Target, an LpdD-like chaperone-like domain-containing protein: MSTKVFEVTKAGYSIKAEVTIIGKDLLIALTGGDTPHIGTITWLGKDASSDTTRFPSHHGRFHKDDVLSEVLLKQINPVLPGTCVITAGVHVNGITKEQITASFEMTEELGKDMAAWLATRDFSTEEPRYEHYHKTYQD

Starting design, an 80-residue minibinder: MSREEELEELQRLLMELMLLNMQVGDEVTPDIREIVREIRREGRRLGYDVEAPEPQSPEEVDALEESLREFLRRERRRQQ

The site on the target combines nonpolar side chains (Val67, Leu68, Ile95, Ile100, Phe104) with charged neighbors such as Glu70 and Lys97 and a polar loop running from Ser57 to Lys64. The binder's first helix lies across the nonpolar patch, its second reaches Lys97, and its third approaches Arg61 and Lys64. All structures and binding effects here come from computer models, not measurements. Each mutant makes one substitution in the baseline, the best design up to that point.

## Mutant 1: Glu59

Would changing glutamate 59 to aspartate hurt how this binder sticks to the target? No, it is predicted to have no real effect. In the binder's third helix, Glu59 only grazes target Arg61, while the shorter aspartate forms a salt bridge with it. Binder Asn21 loses a hydrogen bond to the same arginine, so one polar contact may simply replace another. The baseline stands.

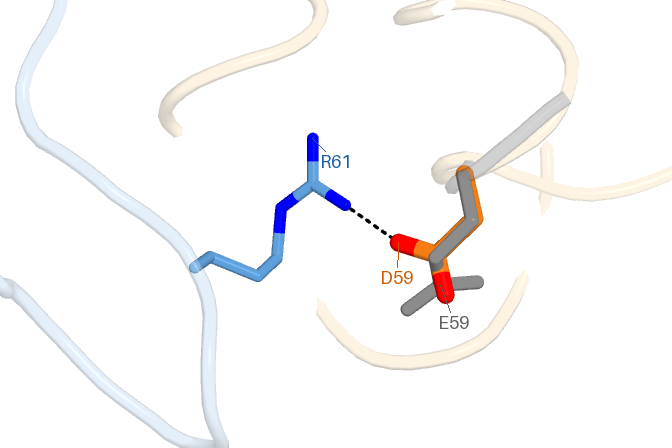
Glutamate 59 to aspartate near target Arg61, with the old side chain in gray, the new one in orange and the target's residues in blue. Each close-up shows one of several predicted models, with close polar atoms joined by dashes; the description keeps to bonds found in a majority of the models.

## Mutant 2: Met15

Does methionine 15 to glutamine reduce the binder's affinity? No, it greatly raises predicted affinity. Met15, in the first helix, rests against target Val67 and Phe104. Glutamine keeps both contacts and adds a hydrogen bond to target Glu70, which suggests that this position suits a side chain with a nonpolar stem and a polar tip.

Binder Glu16 also gains contacts with target Thr101 and Phe104, and binder Leu19 reaches target Leu68, although backbone hydrogen bonds to target His58 and Arg61 disappear. This mutant becomes the baseline.

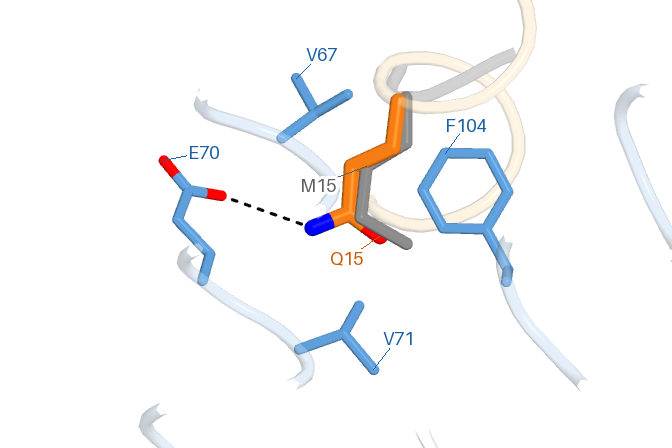
Methionine 15 to glutamine, with target Val67, Glu70, Val71 and Phe104.

## Mutant 3: Met22

Is methionine 22 to aspartate tolerated without loss of affinity? Yes, and modelled affinity even improves. Near the end of the first helix, Met22 lies against target His63 and Lys64. Aspartate retains those contacts and accepts a hydrogen bond from the Lys64 backbone, while binder Gln23 gains one to target His91. These bonds apparently outweigh the cost of placing a negative charge near target Asp65. Asp22 joins Gln15 in the baseline.

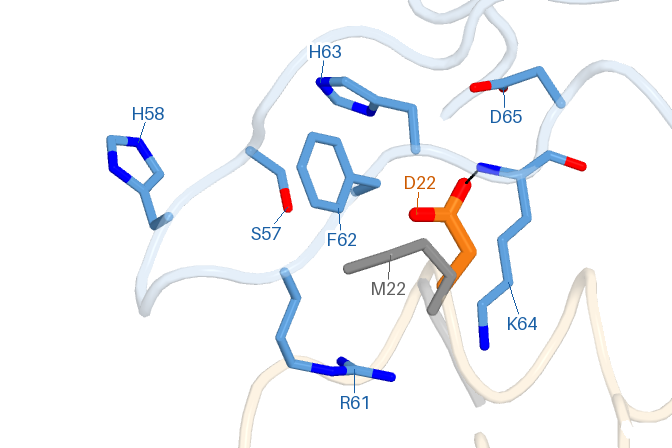
Methionine 22 to aspartate beside the target loop, including Arg61, His63 and Lys64, and nearby Asp65.

## Mutant 4: Gln79

Would glutamine 79 to leucine weaken binding? No, the models suggest little change. This position is at the far end of the binder's third helix, and neither side chain makes a lasting contact with the target. Added nonpolar surface has nothing to bind here, and the substitution is not kept.

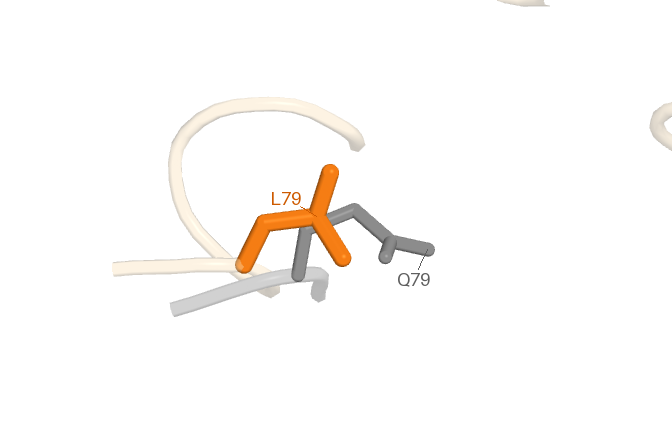
Glutamine 79 to leucine, with no target residue close enough to be drawn.

## Mutant 5: Ile35

Does isoleucine 35 to phenylalanine lower affinity? No, predicted affinity stays about where it is. Ile35, in the second helix, leans on target Lys97, whose long hydrocarbon stem offers a nonpolar surface. The aromatic ring makes the same contact and finds no new partner. The baseline keeps isoleucine.

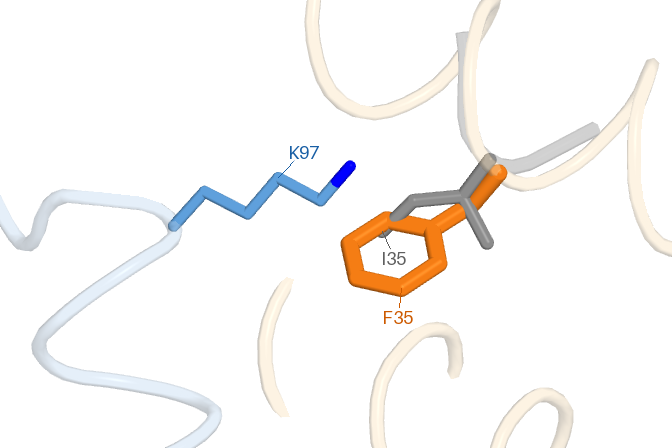
Isoleucine 35 to phenylalanine, with target Lys97.

## Mutant 6: Ile35

Can isoleucine 35 become valine without loss of affinity? No, affinity is predicted to fall. Valine is one carbon shorter and scarcely reaches target Lys97. Binder Glu16 also loses its hold on target Thr101 and Phe104, while binder Glu59 gains a contact with target Arg61. Since isoleucine and phenylalanine both serve, the position seems to need enough bulk to reach the lysine. Ile35 stays.

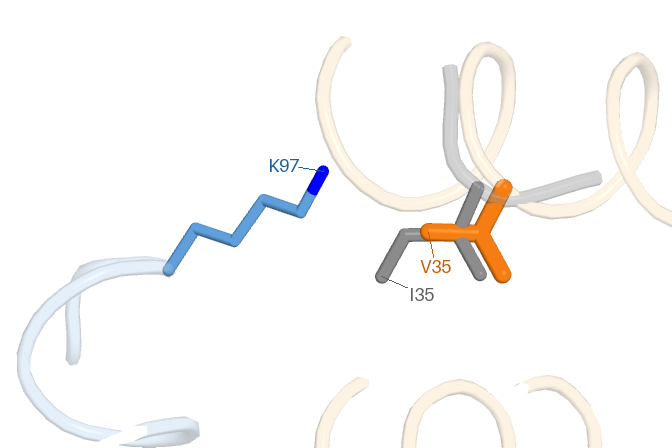
Isoleucine 35 to valine, with target Lys97.

## Mutant 7: Glu65

Would glutamate 65 to alanine hurt binding? No, it is expected to make little difference. Glu65, in the binder's third helix, forms a salt bridge with target Lys64, which alanine cannot do. Binder Asn21 and Asp62 also lose polar contacts with target Arg61. Such interactions may be worth little because water competes well for exposed charges. The baseline is unchanged.

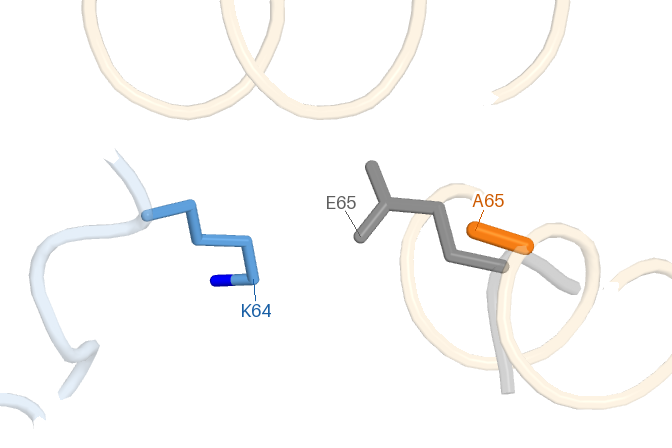
Glutamate 65 to alanine, with target Lys64.

## Mutant 8: Gln15

Does glutamine 15 to lysine reduce affinity? No, computed affinity is much the same. Lysine still lies along target Val67 and Phe104, and a salt bridge to target Glu70 replaces the hydrogen bond. Both side chains offer a stem for packing and a donor for the glutamate, and a full positive charge seems to add nothing. Gln15 remains in the baseline.

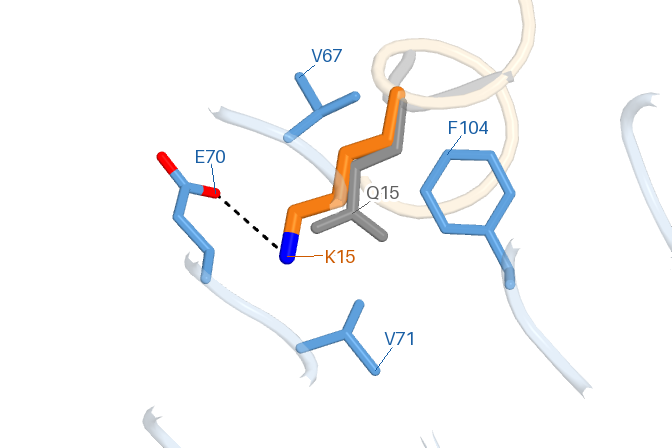
Glutamine 15 to lysine, with target Val67, Glu70, Val71 and Phe104.

## Mutant 9: Leu19

Is leucine 19 to valine tolerated? No, a great deal of predicted affinity is lost. From the first helix, Leu19 reaches into the nonpolar patch, touching target Val67, Leu68, Ile100 and Phe104. Valine keeps the last two and picks up Ile95, but loses Val67 and Leu68. The hydrogen bonds from binder Gln15 and Glu16 to target Glu70 and Thr101 also go.

New salt bridges from binder Glu16 and Arg69 do not compensate. Valine probably fills the patch too poorly to seat the helix, and Leu19 is retained.

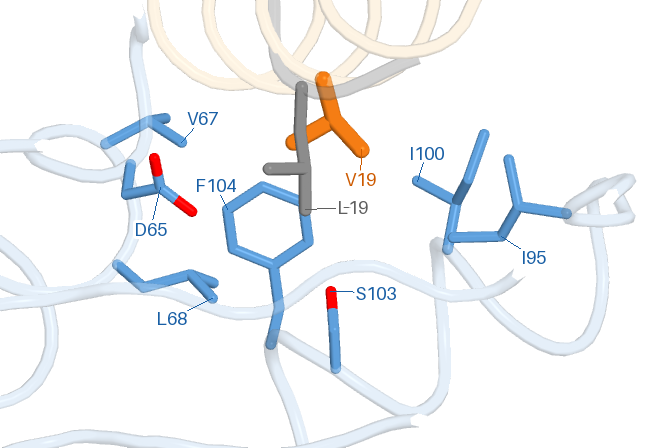
Leucine 19 to valine among target residues including Val67, Leu68, Ile95, Ile100 and Phe104.

## Mutant 10: Glu59

Would glutamate 59 to lysine hurt how the binder sticks? No, the prediction barely moves. Where glutamate just brushes target Arg61, lysine lies against Gly60 and Arg61 and hydrogen-bonds to the backbone of target His59. Against this, binder Gln15 loses target Val67 and Glu70, and binder Asn21 loses a bond to Arg61. With either charge accepted, binder position 59 looks permissive. The baseline stands.

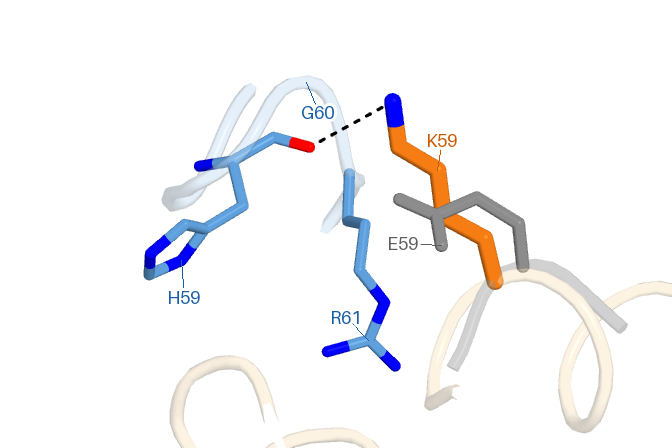
Glutamate 59 to lysine, with target His59, Gly60 and Arg61.

## Mutant 11: Leu19

Does leucine 19 to arginine reduce affinity? Yes, it sharply reduces modelled affinity. Arginine touches the same nonpolar residues as leucine and adds hydrogen bonds to target Ser103 and the Val90 backbone. However, it brings a charged group into a greasy patch, and those bonds probably cannot repay the cost of shedding water. As with valine, binder Gln15 and Glu16 lose their bonds to target Glu70 and Thr101. Both size and nonpolar character appear to matter, and leucine stays.

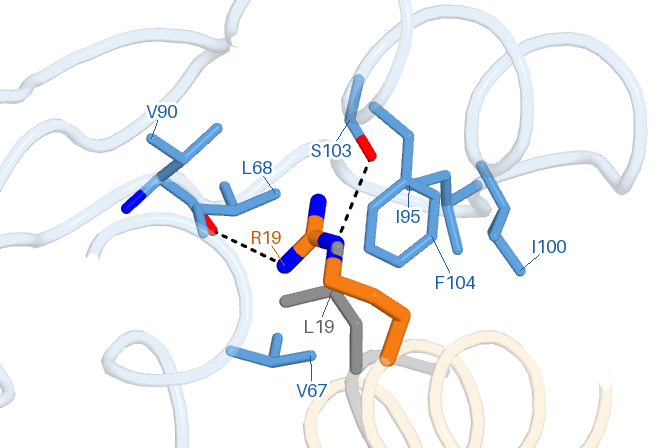
Leucine 19 to arginine among target residues including Val67, Leu68, Val90, Ile100, Ser103 and Phe104.

## Mutant 12: Asp22

Does aspartate 22 to proline leave affinity intact? No, predicted affinity drops. Proline still touches target Lys64 but gives up His63 and the hydrogen bond to the Lys64 backbone. Binder Asn21 and Gln23 lose hydrogen bonds to target Arg61 and Val90 as well. Like methionine, proline offers no good side-chain acceptor, and its ring may also distort the end of the helix. Asp22 is kept.

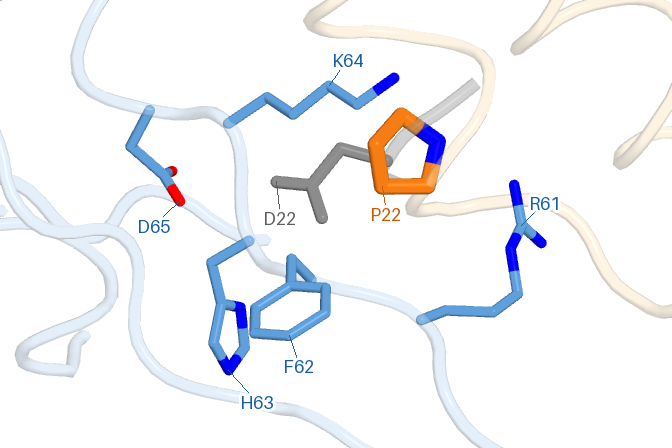
Aspartate 22 to proline, with target Arg61, Phe62, His63, Lys64 and Asp65.

## Mutant 13: Arg69

Would arginine 69 to alanine harm binding? No, there is likely no real effect on predicted binding. Arg69, in the third helix, sits near the like charge of target Arg54, and alanine makes no steady contact at all. Removing the repulsion brings no clear gain, perhaps because these flexible side chains can avoid each other. The baseline keeps arginine.

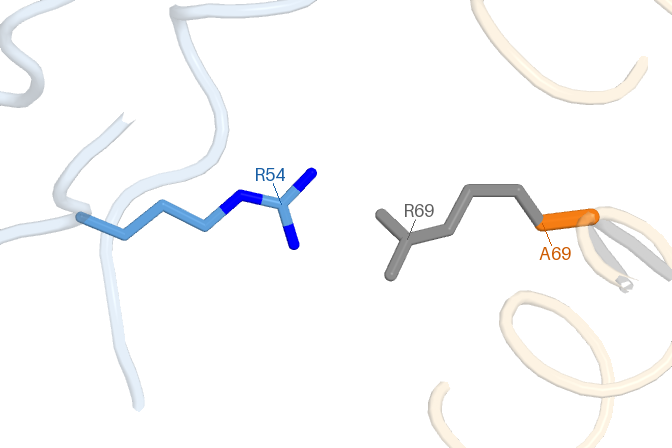
Arginine 69 to alanine, with target Arg54.

## Mutant 14: Leu20

Does leucine 20 to arginine lower affinity? Yes, by a large margin in the models. Leu20, in the first helix, covers target Ile100. Arginine still touches it, but binder Gln15 and Glu16 lose their hydrogen bonds to target Glu70 and Thr101, and new polar contacts from binder Val24, Glu66 and Arg69 do not rescue the design. A positive charge beside nonpolar Ile100, with target Lys97 nearby, may unsettle the helix. Leu20 stays.

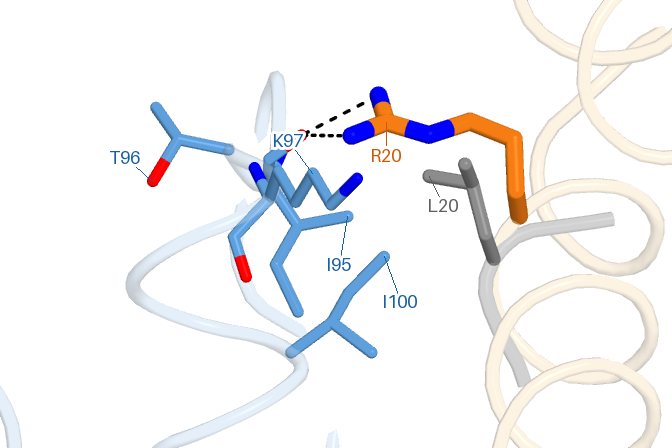
Leucine 20 to arginine, with target Ile95, Thr96, Lys97 and Ile100.

## Mutant 15: Pro58

Is proline 58 to glutamine tolerated? Yes, with predicted affinity about unchanged. At the start of the binder's third helix, Pro58 makes only a glancing contact with target Arg61. Glutamine touches it more fully, while binder Asn21 loses a hydrogen bond to it. Once again, rearranging contacts around this arginine seems to count for little. The substitution is not carried forward.

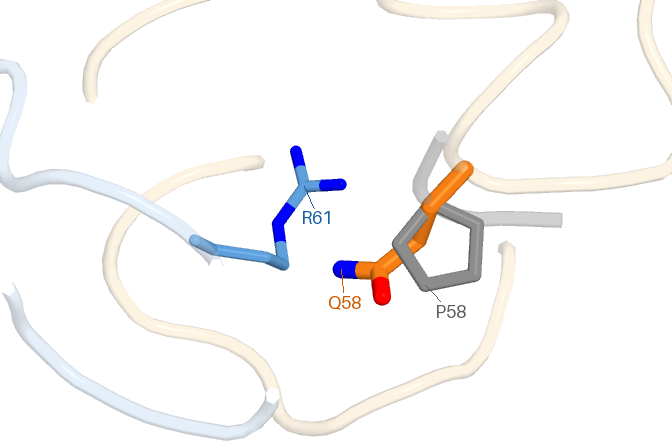
Proline 58 to glutamine, with target Arg61.

## Mutant 16: Gly25

Would glycine 25 to tyrosine hurt binding? No, the computed effect is negligible. In the loop after the first helix, the backbone of Gly25 hydrogen-bonds to target Arg61. With tyrosine, the backbone bonds to target His58 instead, and the residue both packs against and hydrogen-bonds to target His59. Binder Glu16 loses some packing against target Thr101. The exchange appears roughly even, so glycine remains.

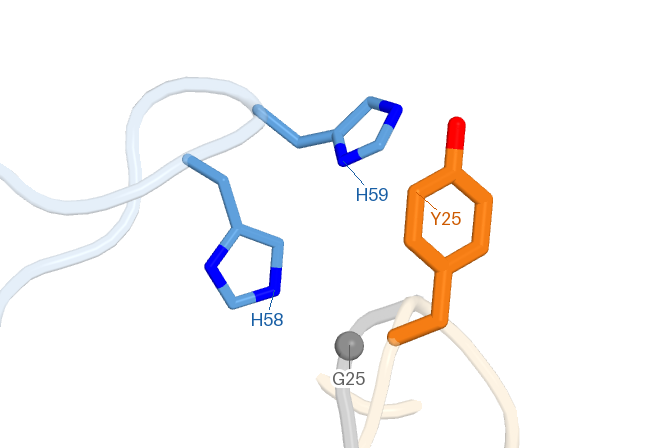
Glycine 25 to tyrosine, with target His58 and His59.

## Mutant 17: Glu16

Does glutamate 16 to aspartate reduce affinity? Yes, it is predicted to. Glu16, in the first helix, stretches across target Ile100, Thr101 and Phe104 and hydrogen-bonds to Thr101. Aspartate touches only Ile100, and binder Gln15 slips off target Val67. The charge is the same, so the loss most likely reflects the shorter reach. The baseline keeps glutamate.

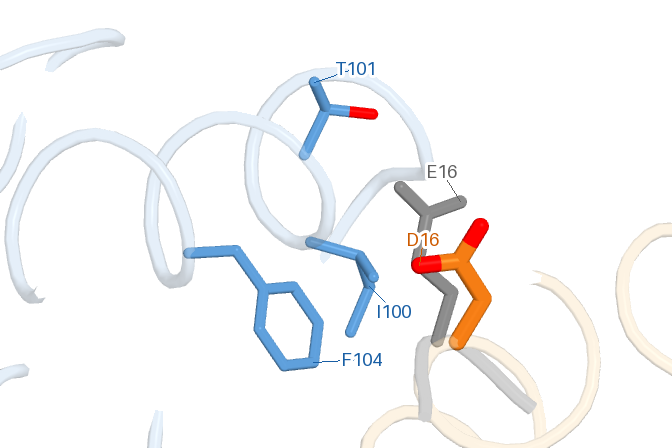
Glutamate 16 to aspartate, with target Ile100, Thr101 and Phe104.

## Mutant 18: Gln15

Is glutamine 15 to histidine tolerated without loss of affinity? Yes, and predicted affinity rises. Histidine preserves the contacts with target Val67 and Phe104 and the hydrogen bond to Glu70, and it now packs against Glu70 too. A flat polar ring may fit this boundary better than a flexible chain.

Elsewhere, binder Glu8 and Glu65 gain salt bridges to target Lys74 and Arg54, while binder Met18, Asn21 and Gln23 give up contacts with target Val67, Arg61 and His91. This mutant becomes the baseline.

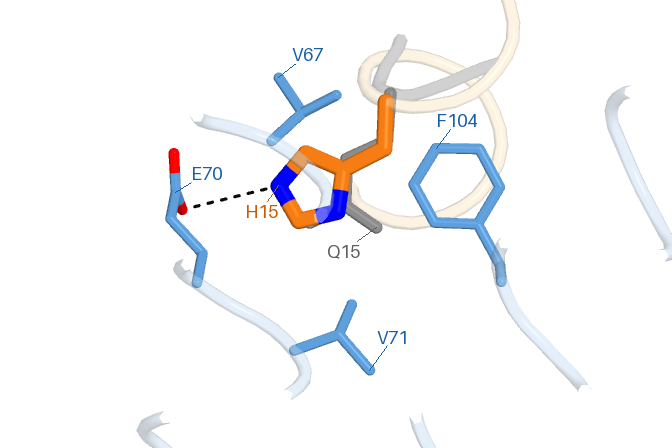
Glutamine 15 to histidine, with target Val67, Glu70, Val71 and Phe104.

## Mutant 19: Gly25

Would glycine 25 to alanine hurt how the binder sticks? Yes, it is predicted to hurt badly. In this baseline Gly25 hardly meets target Arg61, whereas Ala25 and binder Val24 both make backbone hydrogen bonds to it. Farther away, binder His15 loses target Glu70, and the salt bridge from binder Glu8 to target Lys74 breaks.

The local contacts do not explain so large a loss. The first helix may shift, but tyrosine is accepted here in the Gln15 baseline, so simple crowding is a poor explanation. Gly25 is retained.

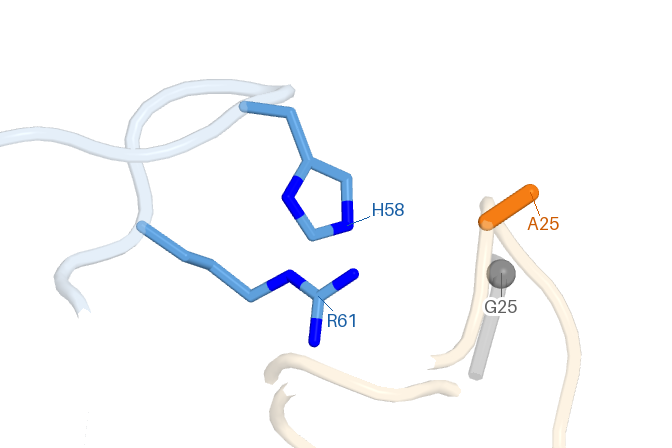
Glycine 25 to alanine, with target His58 and Arg61.

## What the predictions favor

The best design is mutant 18, which carries methionine 15 to histidine and methionine 22 to aspartate. It is predicted to bind far better than the starting design, and its interface is modelled with confidence.

Its sequence: MSREEELEELQRLLHELMLLNDQVGDEVTPDIREIVREIRREGRRLGYDVEAPEPQSPEEVDALEESLREFLRRERRRQQ

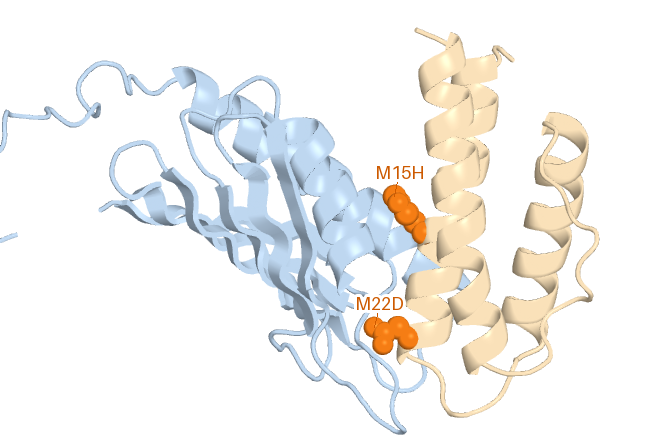
The whole final complex, with the target in pale blue, the binder in pale orange and the side chains that differ from the start as orange spheres.

The predictions favor a binder whose first helix carries the interface. Leucines at binder positions 19 and 20 cover the target's nonpolar patch, the first spanning Val67, Leu68, Ile100 and Phe104 and the second resting on Ile100.

Around them, the models prefer side chains that both pack and hydrogen-bond. Binder position 15 does best with histidine, followed by glutamine or lysine, each able to reach target Glu70. Position 16 favors the length of glutamate to reach target Thr101, and position 22 favors aspartate as an acceptor for the target's Lys64 backbone. In the second helix, position 35 suits isoleucine or phenylalanine against target Lys97.

The substitutions tried in the third helix, at 58, 59, 65, 69 and 79, change predicted binding little, even when they make or break a salt bridge. The predictions argue against arginine at binder positions 19 or 20, shorter side chains at 16, 19 or 35, proline at 22 and, at least alongside His15, alanine at 25.